# Designing a nanobody against an ABM domain-containing protein

The target was an ABM domain-containing protein from Bacteroidota.

Target sequence: MYTHIVSFKVKEGEGITFVELQKFEELTEAKPAGLDHFHIFKDRNEKNRYFLVEYWNSKEDKDRVESSKEHHLFHEHRKLIIDQKYETYECDVII

Starting nanobody, numbered sequentially like the target: QVQLVESGGGLVQPGRSLRLSCAASGYISTNGLMAWYRQAPGKQRELVASILGSGITTYADSVKGRFTISRDNGKNTVYLQMNSLKPEDTAVYYCNVILEGYWGQGTQVTVSS

Computed backbone of the complex, before any changes:
């Protein structure tokens, strides 16, 4: 199982909007083909820091979804409420 | 299949207001994300404002405080109220539904003295 982890710094006051936009992308897009499940974490210590952890059946499925026009348009919406600096990690599930 | 029809564009003086409408035909999820984009001559299309079915909105910095997006789910229509218009707002304005990937033909807004 392939895991995609992204760290976001969300603009002050935009936390609810960020969660709703991410829920829309993960749940209301007829669940992207190959996405198994996801979690959104809010950092307990750093203000406005959020983590998105997605579990994909394969890297191929994630790459197909990520290259779609719909996904690119979604990113444009999210850019309005996040810091442009973020970190991404791509992992395999070991256990 | 969904068709999108934008309306309400025109030629106006700086400082005036316009209200754009986008009527959608066919099925649109009440949870869908609807948006207004604009494209000025020689520039890339840019996101102006968006609205979720829940009513949560986002705005580009260049229009925040001047433009208001709203949605009438009963009429499958999204609106853009544009106040305090500037020459820099001159563009073709397009409506879009993200889940469906459909675009309208656009409506011209020209702000000029």
């Amino acid at each position: 199982m392939y895991t995609h982890i992204v760290s976001f710094k969300v603009k002050e006051g935009e936390g609810i909007t960020f969660v709703e936009l991410q829920k829309f992308e993960e749940l209301t897009e007829a669940k992207p083909a190959g996405l198994d499940h996801f979690h959104i974490f809010k950092d307990r210590n750093e203000k406005n820091r959020y983590f998105l952890v997605e579990y994909w059946n394969s890297k191929e499925d994630k790459d197909r979804v990520e290259s779609s026009k719909e996904h690119h348009l979604f990113h444009e919406h999210r850019k309005l409420i996040i810091d442009q600096k973020y970190e991404t990690y791509e992992c395999d599930v070991i256990i | 299949q969904v068709q999108l029809v934008e309306s309400g564009g025109g030629l106006v003086q700086p400082g005036r207001s316009l209200r754009l409408s986008c009527a959608a035909s066919g099925y649109i999820s009440t949870n869908g994300l609807m948006a207004w984009y604009r494209q000025a001559p020689g520039k890339q299309r840019e996101l102006v404002a968006s609205i979720l079915g829940s009513g949560i909105t986002t705005y580009a910095d260049s229009v925040k405080g001047r433009f208001t997006i709203s949605r009438d789910n009963g009429k499958n229509t999204v609106y853009l109220q544009m106040n305090s218009l500037k020459p820099e707002d001159t563009a073709v304005y397009y409506c879009n539904v993200i889940l469906e990937g459909y675009w309208g033909q656009g409506t011209q807004v020209t702000v000029s003295s």

Nothing here rests on measurement; all structures and outcomes are predictions.

## Loops facing the target's helices

The first trial made two mutations in the binder, Leu52Lys in CDR2 and Leu99Asn in CDR3. Leu52 lay against the target's Glu20, Leu21 and Phe24, and Leu99 against its Phe24, Thr28 and Glu29. In simulations of the complex, the variant was predicted to bind far less favorably than the starting design, which remained the incumbent, or best design so far. No reliable pose emerged. Both mutations put polar groups beside an aromatic ring, but their effects could not be separated.

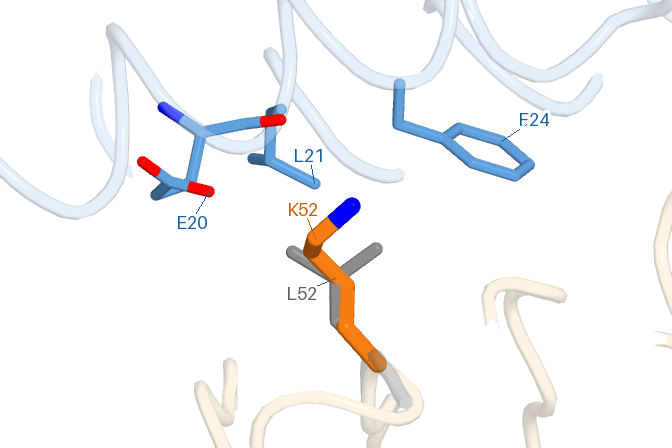
Leu52Lys laid onto the earlier pose near the target's Glu20, Leu21 and Phe24, with the old side chain gray, the new one orange and target residues blue. Each close-up shows one of several predicted models, with close polar atoms joined by dashes; the discussion ignores those that don't recur across predictions.

Trial 2 made Leu33Asp in CDR1, where the leucine rested on the target's Phe24 and His77. Set against the incumbent, the variant was predicted to be far inferior in binding. The complex could not be modelled with confidence. Burying a carboxylate strips it of water, a cost these rings probably could not repay.

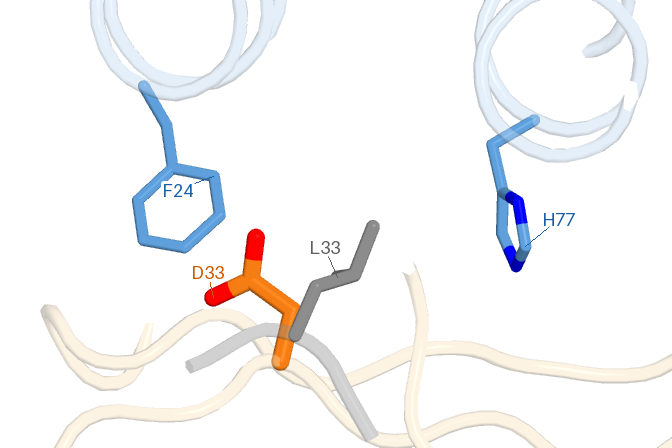
Leu33Asp with the target's Phe24 and His77.

In trial 3, Asn96Ser shortened a CDR3 residue that only grazed the target's Leu73. The mutation left predicted binding essentially where it was and was not retained. Serine made no lasting contact, although binder Leu99 reached the target's Glu70. The asparagine had apparently contributed little.

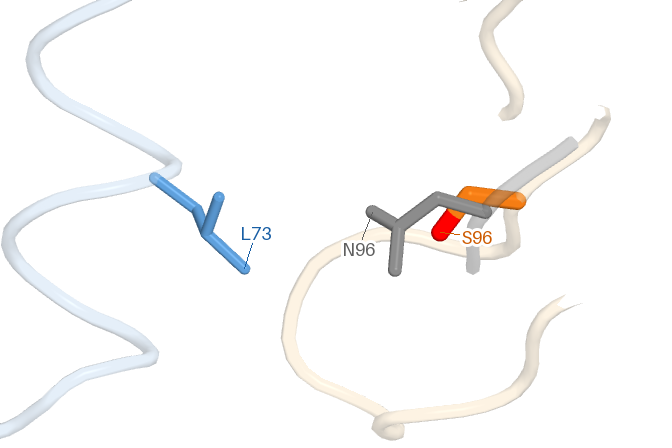
Asn96Ser with the target's Leu73.

Trial 4, Leu33His, again replaced the leucine lying on the target's Phe24 and His77. Relative to the incumbent, it made the predicted interaction weaker. The pose was uncertain, but a flat, polar imidazole may be a poor substitute for a branched hydrocarbon here.

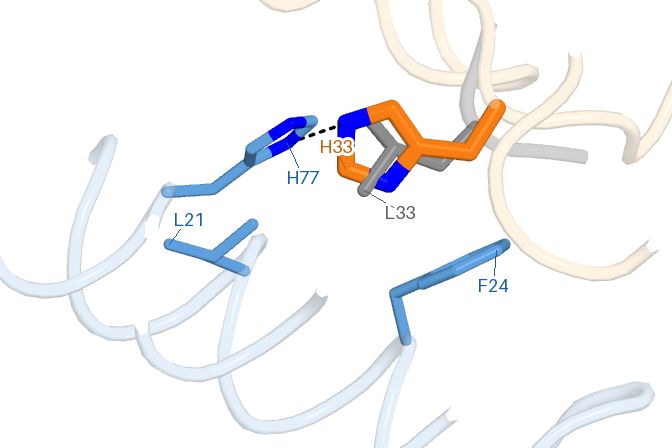
Leu33His with the target's Leu21, Phe24 and His77.

## CDR2 and the neighboring CDR1

Trial 5 introduced Thr58Glu in CDR2, where threonine sat against the target's Leu80 and Ile81. Carrying this mutation, the binder was severely impaired in predicted binding and had no dependable pose. A longer, charged side chain was probably ill suited to these aliphatic neighbors.

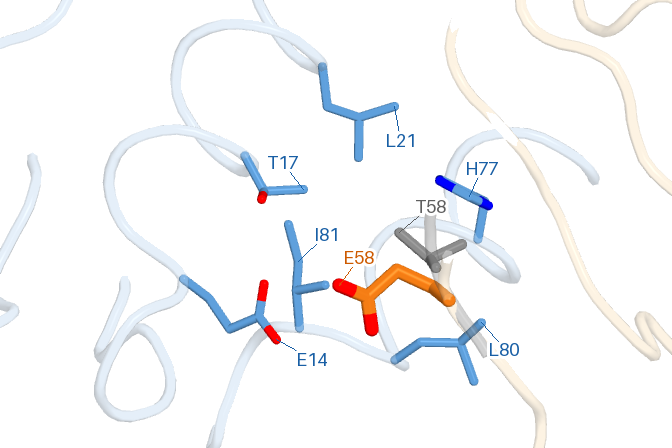
Thr58Glu amid target residues including Leu21, His77, Leu80 and Ile81.

Trial 6, Ile56Val, removed one carbon from a CDR2 side chain touching the target's Thr17 and Glu20. The variant was predicted to bind more favorably and became the incumbent. Valine kept the same partners. Elsewhere, binder Leu99 met the target's Ala30, while binder Glu100 came near the like charge of the target's Glu29. These contacts do not readily explain the gain.

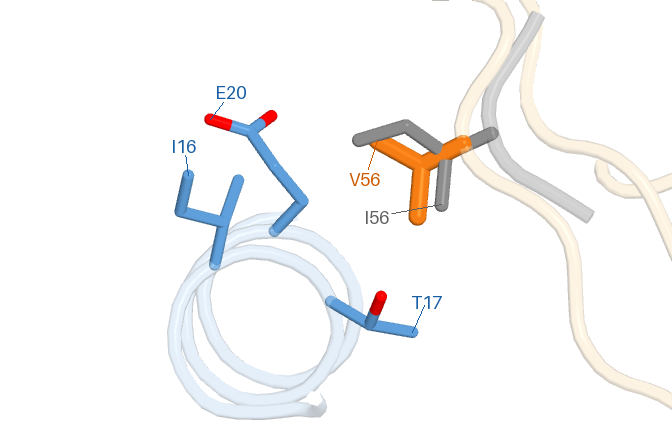
Ile56Val with the target's Ile16, Thr17 and Glu20.

Trial 7 combined Leu33Ala with Ser54Phe and Tyr59Asn in CDR2. Leu33 now contacted the target's Leu21, Phe24 and His77, whereas Ser54 merely brushed its Glu20 and Tyr59 its Leu80. Computed binding was far inferior to the incumbent's, and no trustworthy pose was found. Truncating Leu33 was a plausible cause, given the earlier results there, but the other mutations could have contributed.

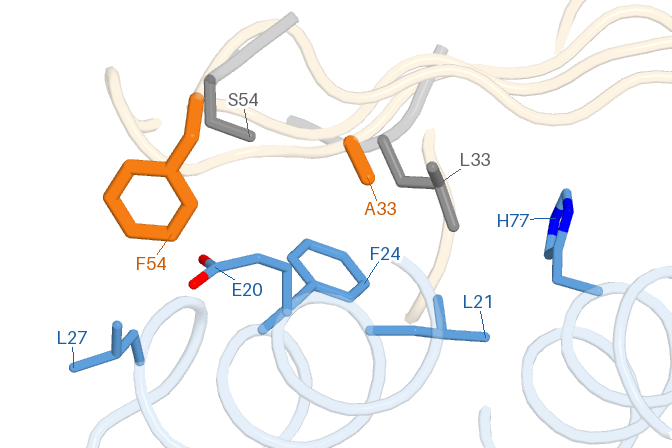
Leu33Ala and Ser54Phe with target residues including Glu20, Leu21, Phe24 and His77.

## The CDR3 loop

Trial 8 made Gly101Asp, at a CDR3 position with no persistent target contact. Predicted binding hardly moved, and the mutation was set aside. The aspartate formed a salt bridge with the target's Lys69, while binder Leu99 left the target's Ala30. Exposed ion pairs compete with water, which may explain why this one brought no net benefit.

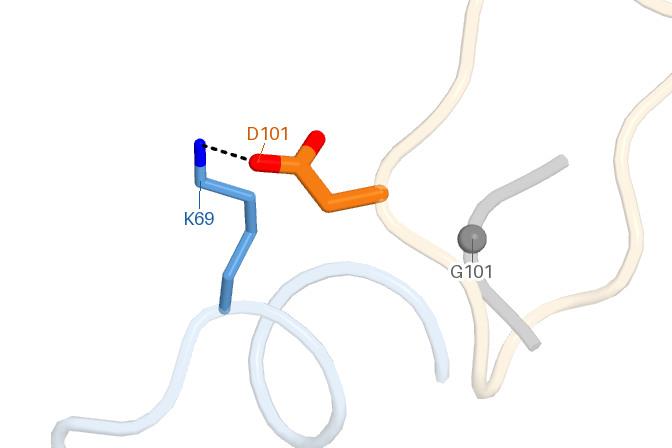
Gly101Asp with the target's Lys69.

In trial 9, Ile98Asn replaced a CDR3 residue nestled against the target's Phe24, Leu73 and His77. It strengthened the predicted interaction and was carried forward. Asparagine kept only Phe24, but binder Leu99 gained the target's Leu73 and Phe74, and framework Tyr37 also settled against Leu73. In exchange, Tyr37 lost its hydrogen bond to the target's Glu76, binder Ser50 its packing against the target's His77, and Leu99 its contact with the target's Ala30. Removing the isoleucine may have let its neighbors fit the hydrophobic surface better.

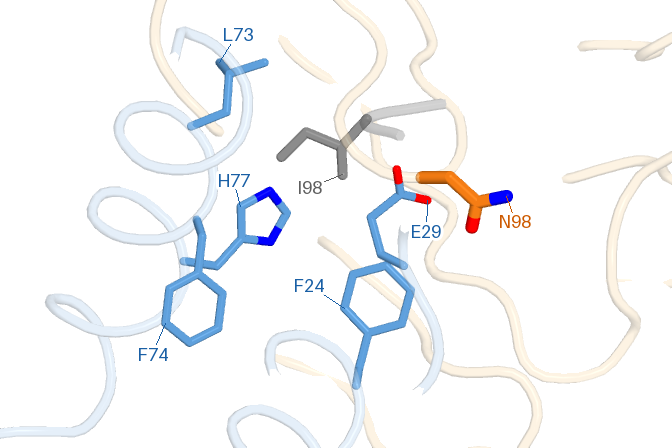
Ile98Asn with the target's Phe24, Glu29, Leu73, Phe74 and His77.

## CDR2 and the loops on either side

Trial 10, Leu52Val, shortened the residue covering the target's Glu20, Leu21 and Phe24. With valine, the binder was impaired in predicted binding relative to the incumbent. The new side chain only skimmed Glu20 and Leu21 and lost Phe24, suggesting that it lacked the necessary reach.

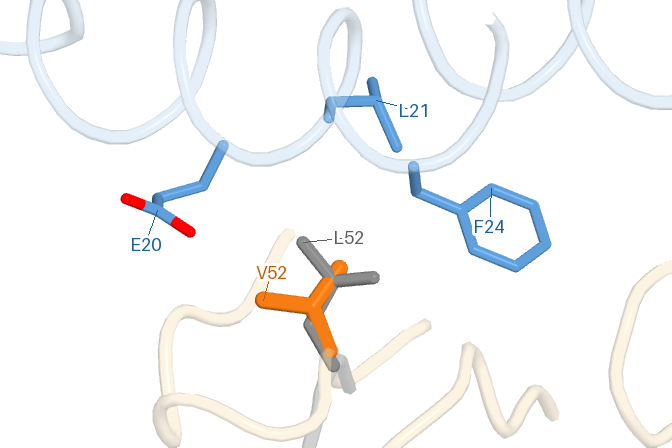
Leu52Val with the target's Glu20, Leu21 and Phe24.

Trial 11 made three CDR2 mutations, Ser50Glu, Leu52Ile and Tyr59Met. Ser50 was hydrogen bonded to the target's His77, Leu52 covered its Glu20, Leu21 and Phe24, and Tyr59 lightly touched its Leu80. The variant was computed to bind far less favorably than the incumbent. Glu50 kept the hydrogen bond and pressed against His77, Met59 remained marginal, and binder Thr58 gained contact with Leu80. Isoleucine, like valine, missed Phe24. Branching near the backbone may suit position 52 poorly, although the new charge at 50 could also have been costly.

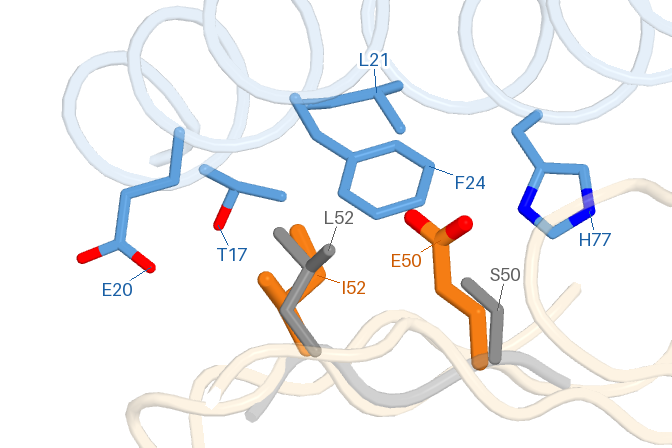
Leu52Ile and Ser50Glu with target residues including Glu20, Leu21, Phe24 and His77.

Trial 12 paired Thr57Phe in CDR2 with Leu99Arg. Thr57 was only just in contact with the target's Thr17, while Leu99 lay among its Phe24, Glu70, Leu73, Phe74 and His77. Predicted binding was superior, and this variant became the incumbent. Phe57 stayed peripheral. Arg99 gave up His77, kept the other partners and formed a salt bridge with the target's Glu25. Binder Tyr37 regained its hydrogen bond to the target's Glu76, and binder Thr58 leaned on the target's Leu80. Arginine's long stem can cover hydrophobic surface while its tip reaches an acid, a likely advantage here.

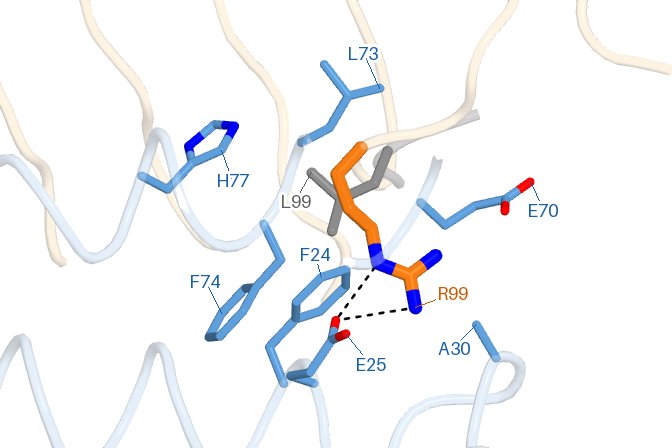
Leu99Arg with target residues including Phe24, Glu25, Glu70, Leu73 and Phe74.

Trial 13, Phe57Thr, reversed one of those mutations, at a residue that scarcely met the target's Thr17. It pushed predicted binding neither up nor down, so the incumbent kept Phe57. Threonine was equally peripheral, though binder Thr58 lost contact with the target's Leu80. The reversal pointed to Leu99Arg as the source of the preceding gain.

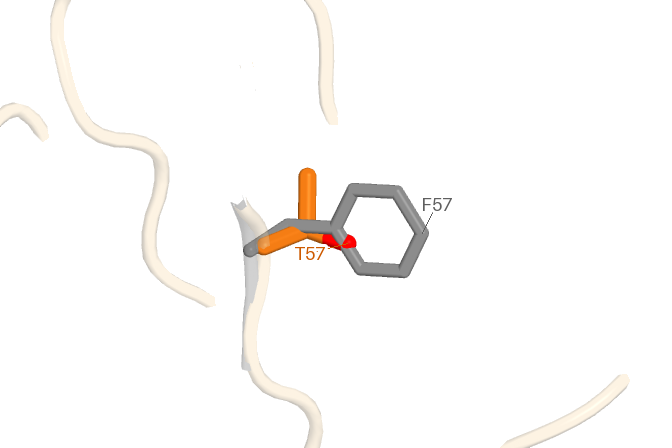
Phe57Thr, with no target residue near enough to be drawn.

Trial 14 made Leu52Tyr, again at the leucine facing the target's Glu20, Leu21 and Phe24. The computed interaction was much weaker than the incumbent's, and the binder could not be placed reliably. A large, rigid ring may have been difficult to fit into the space leucine occupied.

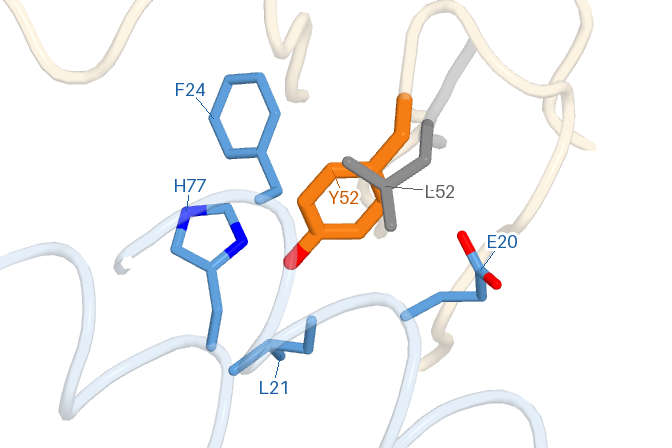
Leu52Tyr with the target's Glu20, Leu21, Phe24 and His77.

Trial 15 combined Ser29Glu and Leu33Val in CDR1 with Ser54Glu. Binder Ser29 and Ser54 grazed the target's Glu29 and Glu20, respectively, and Leu33 contacted its Leu21, Phe24 and His77. Carrying these mutations, the binder was greatly impaired in predicted binding. Neither new glutamate held a contact, and Val33 retained only Phe24. Binder Tyr37 and Leu47 both lost the target's Glu76, and binder Asn98 lost Phe24. Repulsion between acids and reduced packing were both plausible causes.

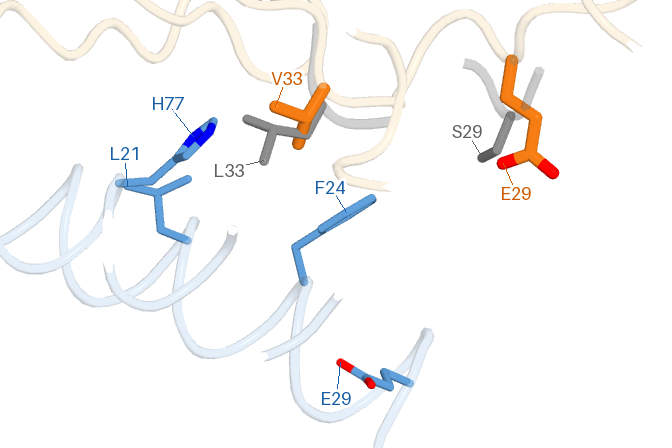
Binder mutations Leu33Val and Ser29Glu with the target's Leu21, Phe24, Glu29 and His77.

## The margins and center of the site

Trial 16 made Tyr59Arg together with Glu100Lys and Gly101Asp in CDR3. All three old residues were marginal: Tyr59 near the target's Leu80, Glu100 near its Glu70 and Leu73, and Gly101 near its Lys69 and Leu73. In simulations the variant was predicted to bind more favorably, and it replaced the incumbent. Lys100 formed a salt bridge with the target's Glu29, and Asp101 another with Lys69. Arg59 remained marginal, while binder Ser54 gained a hydrogen bond to the target's Glu20. Better charge matching probably helped, but no single mutation could be credited; Gly101Asp alone had made no clear difference in an earlier design.

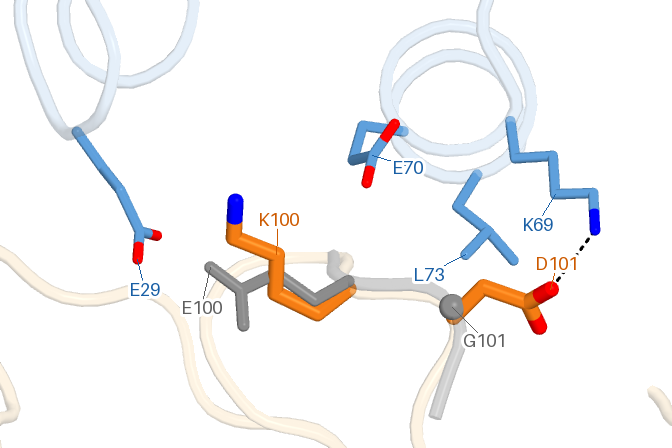
Glu100Lys and Gly101Asp with the target's Glu29, Lys69, Glu70 and Leu73.

Trial 17 paired Ser54Arg with Arg99Tyr. Ser54 was hydrogen bonded to the target's Glu20, and Arg99 bridged to its Glu25 while lying against Phe24, Glu70, Leu73 and Phe74. Modelled binding proved far inferior to the incumbent's. Arg54 found no stable partner, and Tyr99 kept the packing and added the target's His77 but lost the salt bridge. Binder Leu33, Leu47 and Ser50 also lost packing against the target's Leu21, Glu76 and His77, respectively. Extra aromatic surface apparently could not offset the combined losses.

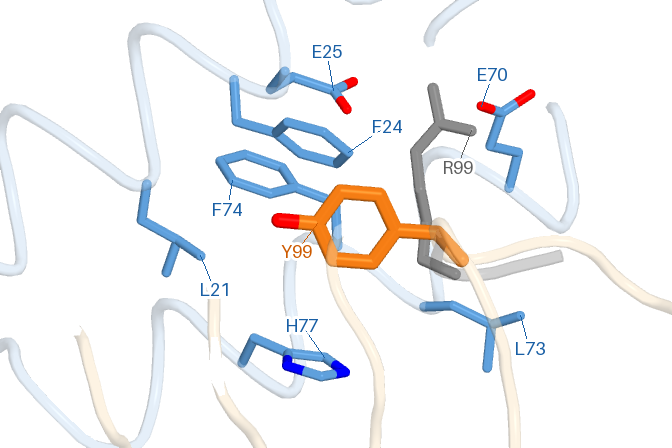
Arg99Tyr with target residues including Phe24, Glu25, Leu73, Phe74 and His77.

Trial 18 tested Leu52Tyr in the current incumbent, whose leucine still covered the target's Glu20, Leu21 and Phe24. The mutation pushed predicted binding downward. This time tyrosine kept those partners, binder Thr58 reached the target's Thr17, and binder Arg99 hydrogen bonded to the backbone of the target's Ala30. However, Leu33 lost the target's Leu21, Ser50 its packing against the target's His77, and Lys100 its salt bridge to the target's Glu29. The ring seemed to fit only at its neighbors' expense.

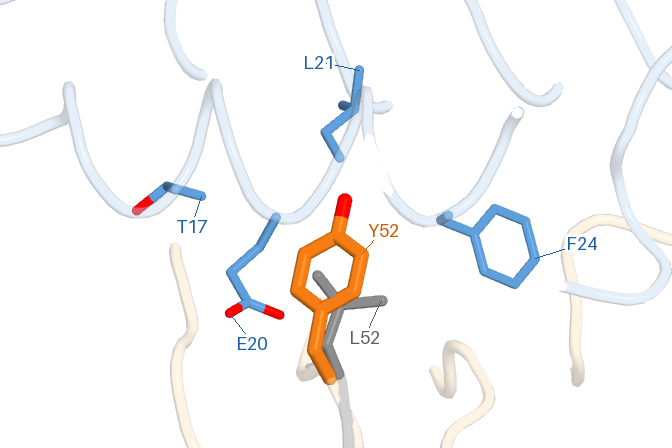
Leu52Tyr with the target's Thr17, Glu20, Leu21 and Phe24.

Trial 19 combined Ser50Gly, Leu52Ser and Thr58Asn. Ser50 touched and hydrogen bonded to the target's His77, Leu52 covered its Glu20, Leu21 and Phe24, and Thr58 rested on its Leu80 and Ile81. Together the mutations made the predicted interaction far weaker than the incumbent's. No credible pose remained, probably because CDR2 had lost hydrophobic surface and a hydrogen bonding group at once.

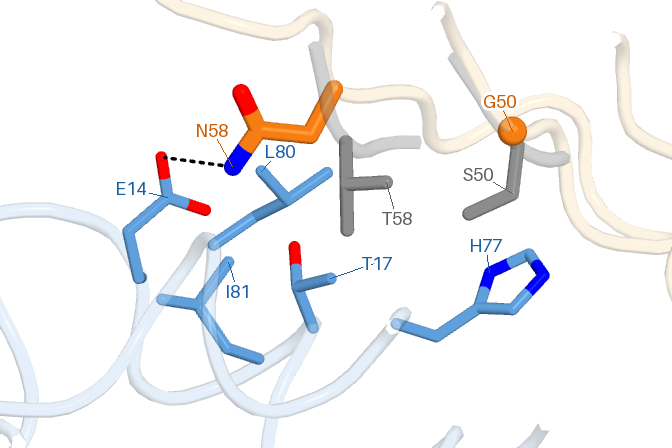
Thr58Asn and Ser50Gly with target residues including His77, Leu80 and Ile81.

## What the target asks of a binder

The best design was that of trial 16, carrying Ile56Val, Thr57Phe, Tyr59Arg, Ile98Asn, Leu99Arg, Glu100Lys and Gly101Asp. It was predicted to bind far better than the starting nanobody, with a confidently modelled interface.

Final sequence: QVQLVESGGGLVQPGRSLRLSCAASGYISTNGLMAWYRQAPGKQRELVASILGSGVFTRADSVKGRFTISRDNGKNTVYLQMNSLKPEDTAVYYCNVNRKDYWGQGTQVTVSS

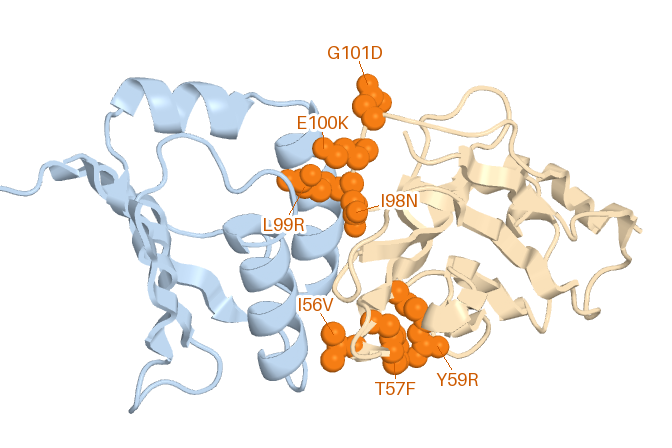
The final complex, with the target pale blue, the binder pale orange and side chains that differ from the start shown as orange spheres.

The predictions favored leucine at binder positions 33 and 52, covering the target's Leu21 and Phe24. They also favored keeping the small Thr58 against the target's Leu80 and Ile81, and using valine at 56 beside its Thr17 and Glu20. Binder Ser50 and Tyr37 supplied hydrogen bonds to the target's His77, and Ser54 one to its Glu20. Framework residues Tyr37, Leu47 and Trp103 lined the target's helix from Leu73 to Leu80, though none was varied.

In CDR3, the predictions favored asparagine over isoleucine at 98, where it finally touched the target's Phe24 and hydrogen bonded to its Glu29. At 99 they favored arginine, combining hydrophobic contact with a salt bridge to the target's Glu25. Lys100 and Asp101 complemented the target's Glu29 and Lys69, although their benefit appeared only in a combined trial. Binder positions 57 and 96 tolerated the changes tried.

The predictions argued against polar residues at binder position 33, shorter or bulkier residues at 52, and glutamate at 58. Overall, they favored closely fitted aliphatic side chains at the center of the site and complementary charges around its edge.